# Designing a minibinder for a Desulfovibrio hemerythrin-like protein

The target is a hemerythrin-like domain-containing protein from Desulfovibrio.

Target sequence: MSYIEWSDELSVGYAQLDAQHKVMLEIINELFDSVSHGAGWAAMALIGVRLMEYSQVHFDAEEELMRACDFPGLALHQQEHIRFMEKIRDFMVAVEEGQSTGMLPMELFHFLQSWLAEHIMRMDKEYSVYCRTHQGAA

Starting binder: SELEELEEEFERIKRAAKGSISPEEKKRLMEELIAILERLAENPPDTPETQRLVRKVVRLLLELPFN

Co-folded model of the target and the binder:
Amino acid sequence: MSYIEWSDELSVGYAQLDAQHKVMLEIINELFDSVSHGAGWAAMALIGVRLMEYSQVHFDAEEELMRACDFPGLALHQQEHIRFMEKIRDFMVAVEEGQSTGMLPMELFHFLQSWLAEHIMRMDKEYSVYCRTHQGAA
Amino acid sequence: SELEELEEEFERIKRAAKGSISPEEKKRLMEELIAILERLAENPPDTPETQRLVRKVVRLLLELPFN
Repeated sequence: MSYIEWSDELSVGYAQLDAQHKVMLEIINELFDSVSHGAGWAAMALIGVRLMEYSQVHFDAEEELMRACDFPGLALHQQEHIRFMEKIRDFMVAVEEGQSTGMLPMELFHFLQSWLAEHIMRMDKEYSVYCRTHQGAA
Repeated sequence: SELEELEEEFERIKRAAKGSISPEEKKRLMEELIAILERLAENPPDTPETQRLVRKVVRLLLELPFN
């Protein structure tokens, strides 16, 4: 409940992407641990920056795969990636503004937890099935 | 003090970030800003002075896009 743990149900059938999803889960769980231990704003900012950097690398890898296999849902998928990045950016803006107008770190954790699990199980599996069945025909 | 050192380092980075900078220089400055956050996170005290520096660092990081 408090943590997202990896399970094989989350696999999208690409070892590199599965490894990247595991890293994203680890960073998201670090946010929870940091909030639970009363970590200062420096630690929160650091986790936010690591999430932004790593998520961009991961989303670029997913989008390149979708582009290479001509996945018809690429644009819709990119919109969800943008929504994710915007949420992290909103958190960082709240840190910069001193918290009075921003999202709480626990609120960010719950959004990220729910978003990642739903995104993998619905949207990532769609492209992975499509790309494997259309790449394998070559 | 360590805070004073970090504030001086931040001001150097901020001056270096002014104007047109190459993508390679941007990446180096972002890594230096992240290093400041890492050092601030190692010290548990969350003083108003520390929070102010964190906010300054975050503001500059948000101005250096991750694209």

All structures and outcomes here are computed rather than measured, with each effect judged by comparing predicted interfaces.

## Binder helices 2 and 3

Binder Leu37 rests on target Ala45 and Leu46, while binder Asp46, in a loop, grazes target Gly40 and Trp41. Do L37M and D46P together increase predicted binding, decrease it, or leave it unchanged?

Result: They greatly decrease it. The variant cannot be placed reliably on the target, so no contacts show which substitution is responsible. The starting design remains the running best.

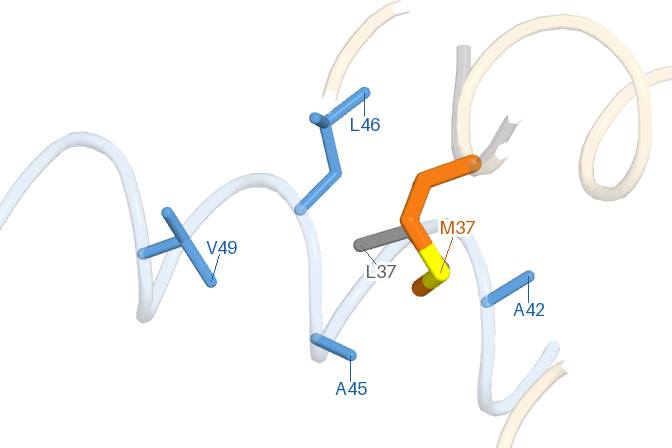
L37M near target Ala45, Leu46 and Val49, with the old side chain gray, the new one orange and target residues blue. Dashes in these pictures mark polar contacts in a single prediction; the text goes by what most predictions agree on, which may be fewer bonds.

Binder Arg55, on helix 3, lies against target Glu96. Does R55V leave predicted binding intact?

Result: No, it impairs it. Valine still touches Glu96, but binder Val58 loses that target residue and binder Phe66 loses target Met52. Valine branches close to the backbone, which may shift how the helix sits.

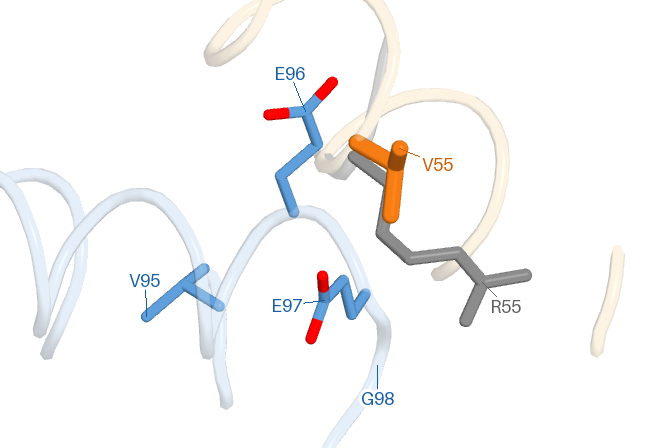
R55V beside target Val95, Glu96 and Glu97.

Binder Val58 touches target Met92 and Glu96. Binder Leu62 contacts target Arg89, Met92 and Val93, with a backbone hydrogen bond to Arg89. Is the variant with V58W and L62R predicted to be the better binder?

Result: No, it is predicted to be far worse, with no dependable bound arrangement. Extra bulk or a positive charge near target Arg89 could each be the cause.

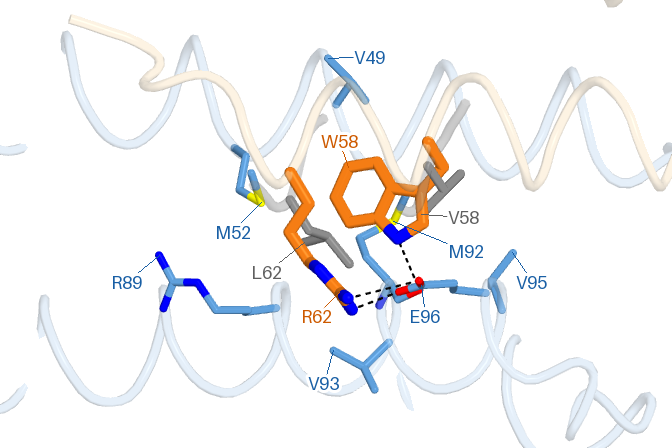
V58W and L62R facing target Arg89, Met92, Val93 and Glu96.

On binder helix 3, Arg59 meets target Glu96 and Leu61 meets target Val49. Do R59K and L61V compromise predicted binding relative to the running best?

Result: No, they improve it, and both carry forward. Each keeps its partner, while binder Met30 gains target Glu53 and binder Leu37 gains target Val49. The smaller valine may let helix 2 settle closer, though neither substitution is tested alone here.

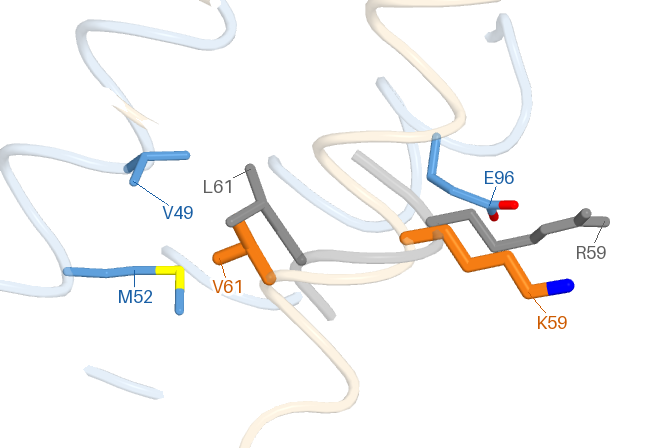
L61V and R59K with target Val49, Met52 and Glu96.

## Binder Leu62 and the patch around target Val49

Binder Leu62, late in helix 3, sits against target Arg89, Met92 and Val93. Does L62I raise predicted binding, lower it, or leave it unchanged?

Result: It lowers it. Isoleucine keeps target Met92 and Val93 but loses Arg89, including the backbone hydrogen bond. Both side chains are hydrophobic and equal in size, so shape probably matters in this setting.

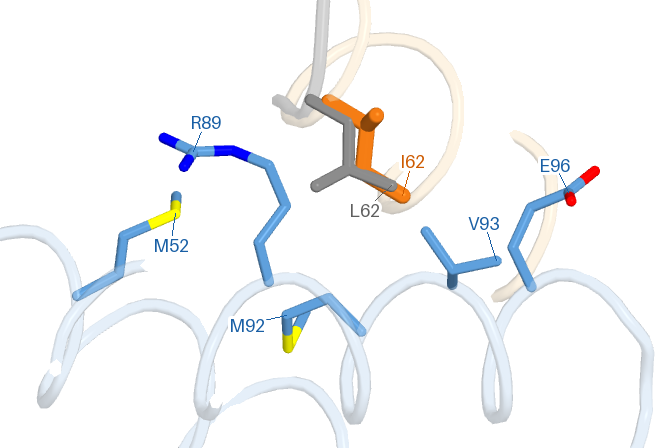
L62I among target Arg89, Met92 and Val93.

Does L62K, replacing the same leucine against target Arg89, Met92 and Val93, leave predicted binding intact?

Result: No, it weakens it. Lysine retains target Met92 and Val93 and forms a salt bridge with target Glu96, but loses Arg89. The charge pair apparently cannot make up for leucine's fit.

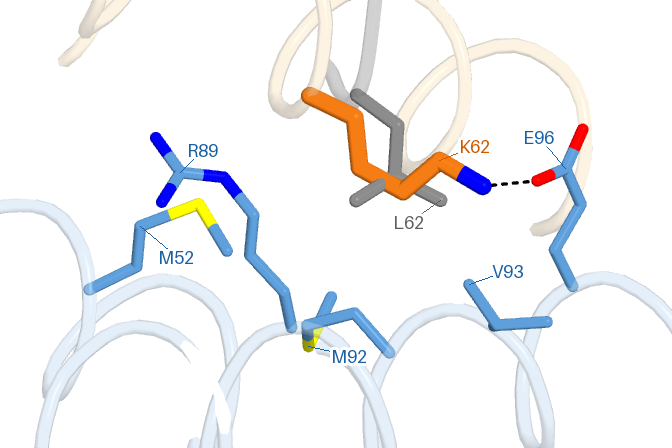
L62K near target Arg89, Met92, Val93 and Glu96.

Binder Leu37 covers target Ala45, Leu46 and Val49, the last also touched by binder Val61. Is the variant with L37M and V61A predicted to bind better?

Result: No, it is predicted to bind far worse. Methionine keeps only target Leu46, and alanine makes no lasting contact. Binder Ala41 loses target Ala42 and Ala43, and binder Phe66 loses target Met52. Thinner hydrophobic packing probably outweighs new contacts from binder Ile34 to target Glu53 and binder Leu62 to target Met52.

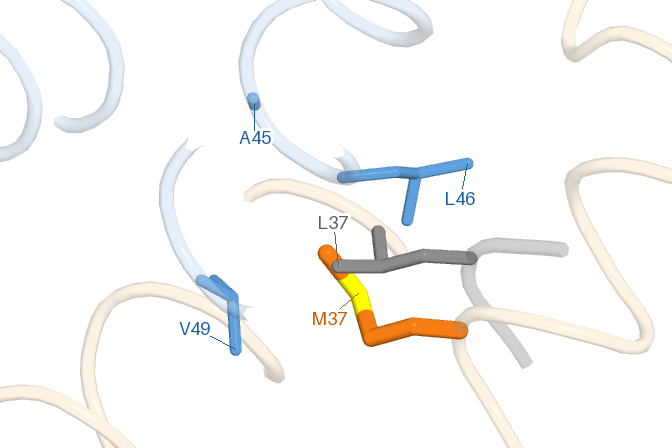
L37M against target Ala45, Leu46 and Val49.

Binder Ile34 and Val61 both touch target Val49, and binder Glu38 touches target Leu46. Do I34R, E38D and V61L compromise predicted binding?

Result: Yes, they compromise it. Arginine reaches target Leu46 and Val49 and forms a salt bridge with target Glu53, while aspartate keeps Leu46. However, the restored leucine only brushes Val49, binder Leu37 loses it, and binder Met30 loses Glu53. This undoes the contacts gained earlier, suggesting a looser fit.

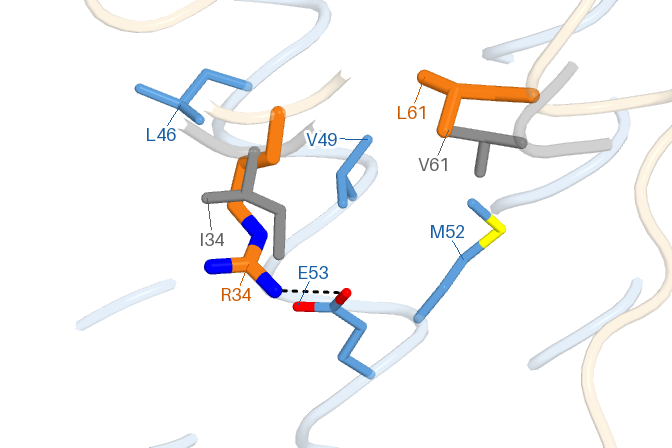
I34R and V61L around target Leu46, Val49 and Glu53.

## The binder's C-terminal loop

Binder Phe66 lies on target Met52, Glu53 and Gln56. Does F66W increase predicted binding, decrease it, or leave it unchanged?

Result: It increases it, and the variant becomes the running best. Tryptophan keeps those partners, and binder Asn67 gains a backbone hydrogen bond to target Gln56. The broader ring probably covers the patch better and steadies the loop.

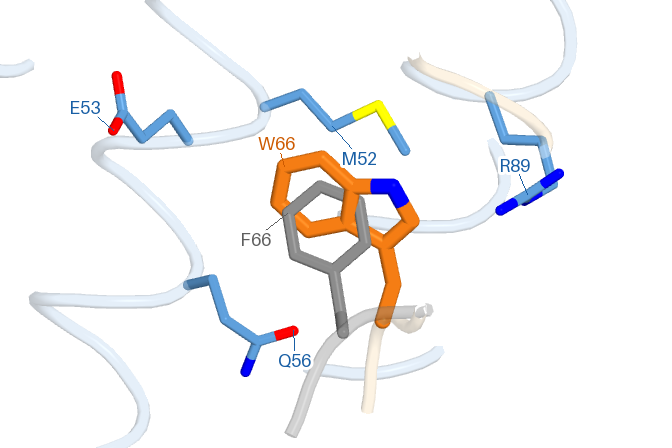
F66W beside target Met52, Glu53 and Gln56.

Binder Trp66 now occupies that patch of target Met52, Glu53 and Gln56. Does W66I leave predicted binding intact?

Result: No, it impairs it. Isoleucine finds no stable contact, and binder Asn67 loses its hydrogen bond. Hydrophobicity alone seems insufficient without an aromatic ring's reach and flat face.

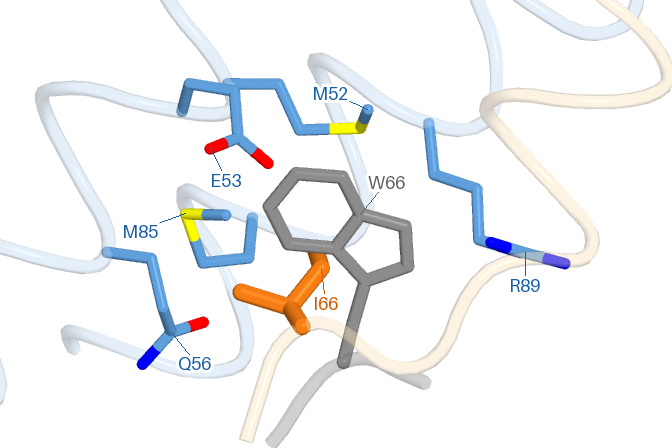
W66I near target Met52, Glu53 and Gln56.

## Across the binder's helices and loops

Binder Arg55 now touches target Trp41 and Glu96. Is the R55G variant predicted to be the better binder?

Result: No, it is predicted to be comparable, and arginine stays. Glycine only skims target Glu96. The arginine side chain thus appears dispensable, and the earlier cost of valine may reflect valine's own shape.

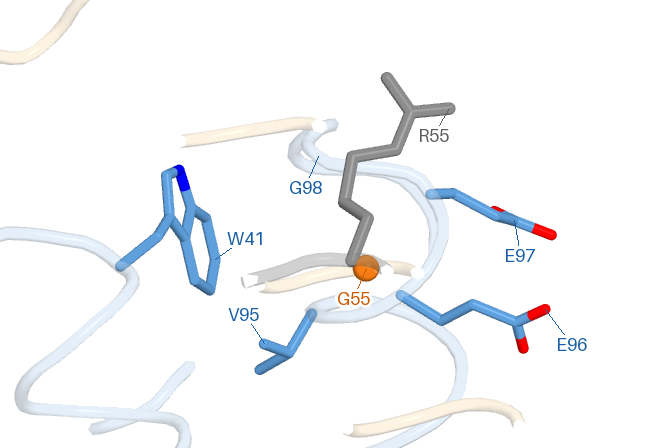
R55G with target Trp41, Val95 and Glu96.

Binder Asp46 contacts target Gly40 and Trp41, hydrogen bonding to the latter's backbone. Binder Leu62 meets target Arg89, Met92 and Val93, and binder Trp66 meets target Met52, Glu53 and Gln56. Do D46V, L62D and W66N compromise predicted binding?

Result: Yes, severely. Valine and asparagine hold no consistent contacts, binder Asn67 loses its hydrogen bond, and the new aspartate makes only a salt bridge with target Arg89. That is probably a poor trade for so much packing.

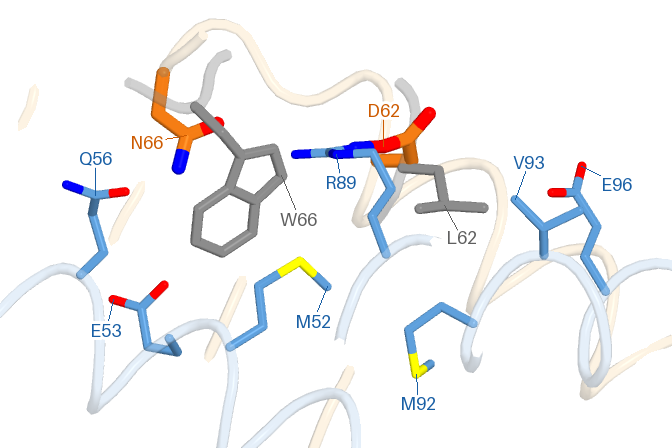
L62D and W66N facing target Met52, Gln56, Arg89 and Met92.

Binder Glu38, on helix 2, leans on target Leu46. Does E38N raise predicted binding, lower it, or leave it unchanged?

Result: It is essentially unchanged, and the substitution is not kept. Asparagine also touches target Leu46, suggesting that negative charge is unnecessary here.

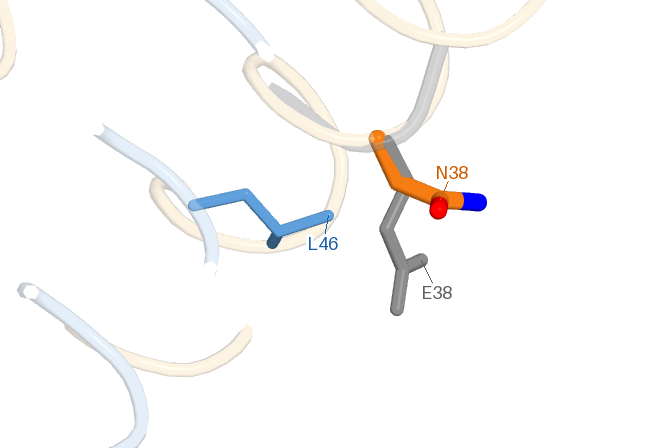
E38N next to target Leu46.

Binder Leu37 contacts target Ala45, Leu46 and Val49; binder Ala41 sits on target Ala42 and Ala43; and binder Leu62 meets target Arg89, Met92 and Val93. Do L37Y, A41L and L62N leave predicted binding intact?

Result: No, they greatly impair it, leaving no reliable placement to inspect. Larger residues may crowd helix 2, and asparagine may suit the hydrophobic patch poorly, but the effects cannot be separated.

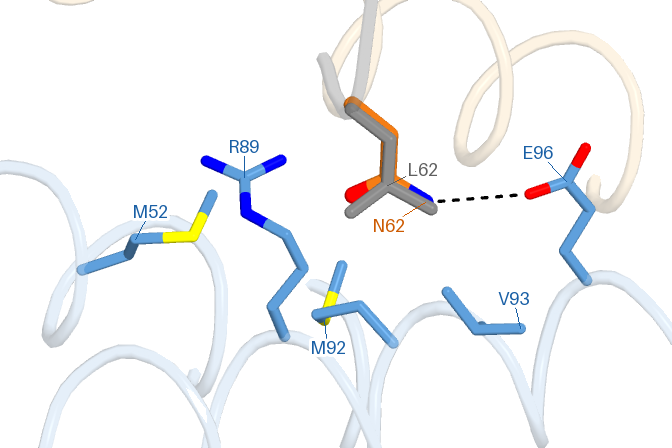
L62N among target Arg89, Met92 and Val93.

Binder Met30 touches target Glu53, binder Glu38 touches target Leu46, and binder Val58 touches target Met92 and Glu96. Is the variant with M30I, E38R and V58A predicted to bind better?

Result: Yes, it is predicted to be better, and all three carry forward. Isoleucine and arginine keep the old partners, while alanine contacts target Val95 and Glu96. Binder Ile34 gains target Leu46 and binder Val61 gains target Met52, though binder Arg55 loses target Trp41. Closer packing may outweigh the like charges now facing each other: binder Arg38 with target Arg50, and binder Glu31 with target Glu53. No single substitution can take the credit.

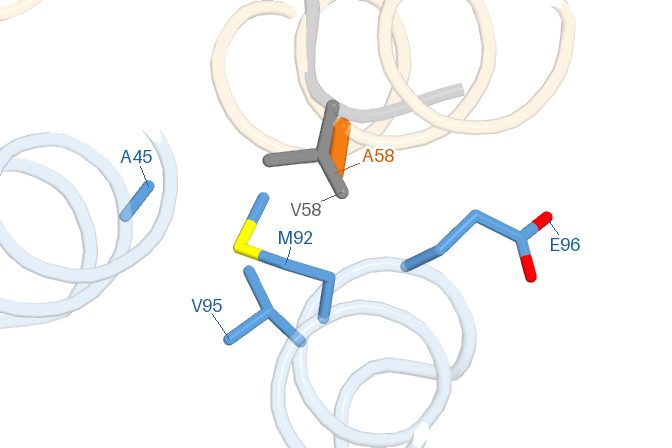
V58A near target Met92, Val95 and Glu96.

Binder Leu62 contacts target Arg89, Met92 and Val93, with its backbone hydrogen bond to Arg89, while binder Glu63 has no regular partner. Do L62I and E63D compromise predicted binding?

Result: No, the variant roughly matches the running best, which stays. Isoleucine again keeps target Met92 and Val93 but loses Arg89, and aspartate makes no lasting contact. The contacts do not explain why L62I is tolerated this time.

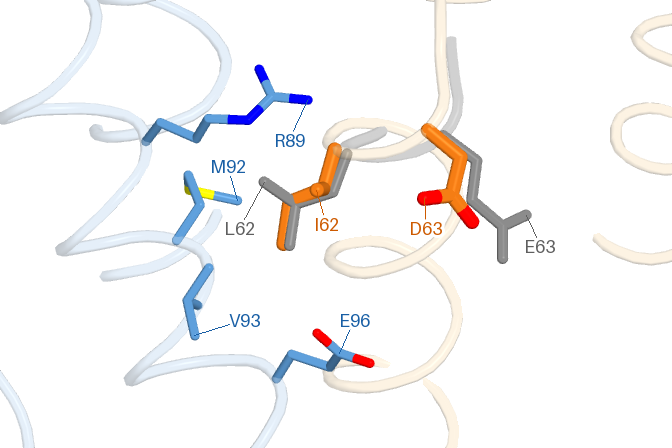
L62I and E63D beside target Arg89, Met92 and Val93.

Binder Lys59 rests against target Glu96. Does K59R increase predicted binding, decrease it, or leave it unchanged?

Result: It is about unchanged, and lysine stays. Arginine keeps the contact and adds a salt bridge with target Glu96, perhaps offset by the cost of shedding water. This hints that L61V drove the earlier paired gain, although the surroundings have since changed.

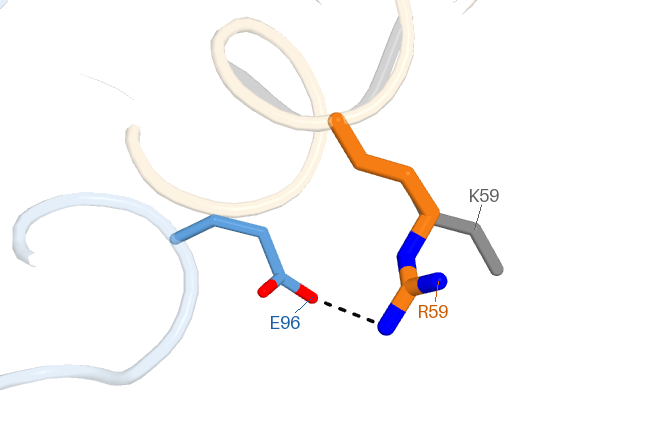
K59R next to target Glu96.

## The whole interface

The best design carries M30I, E38R, V58A, R59K, L61V and F66W. It is predicted to bind far better than the start, with a confidently modelled interface.

Final binder: SELEELEEEFERIKRAAKGSISPEEKKRLIEELIAILRRLAENPPDTPETQRLVRKVAKLVLELPWN

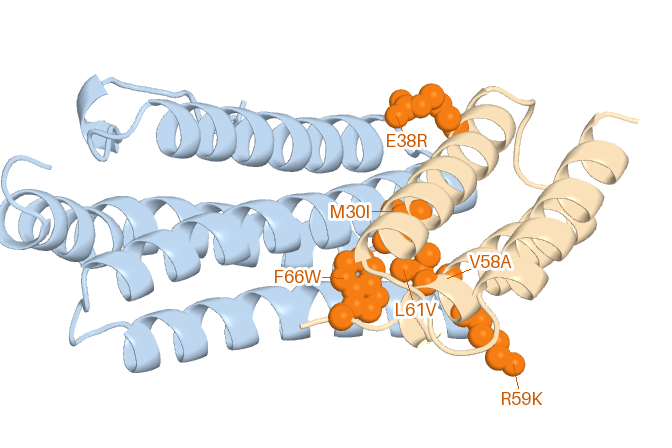
The final complex, with the target pale blue, the binder pale orange and side chains that differ from the start as orange spheres.

The predictions favor close hydrophobic packing: binder Ile34 and Leu37 over target Leu46 and Val49, and binder Leu62 against target Arg89, Met92 and Val93. Binder position 66 does best with a large aromatic ring, preferably tryptophan, on target Met52, Glu53 and Gln56. Binder Asp46, Gln51 and Val54 surround target Trp41, though their individual contributions are untested.

Compact binder residues Ala41, Ala58 and Val61 also appear favored, on evidence from combined substitutions only. Binder positions 38, 55 and 59 allow some latitude, although valine at 55 fares worse.

The predictions argue against giving up packing for a salt bridge, placing charged or polar residues at binder position 62, or removing the ring at 66. Methionine or tyrosine at 37, added bulk at 41 or 58, and alanine at 61 also warrant caution, since each appears only in combinations predicted to be far worse.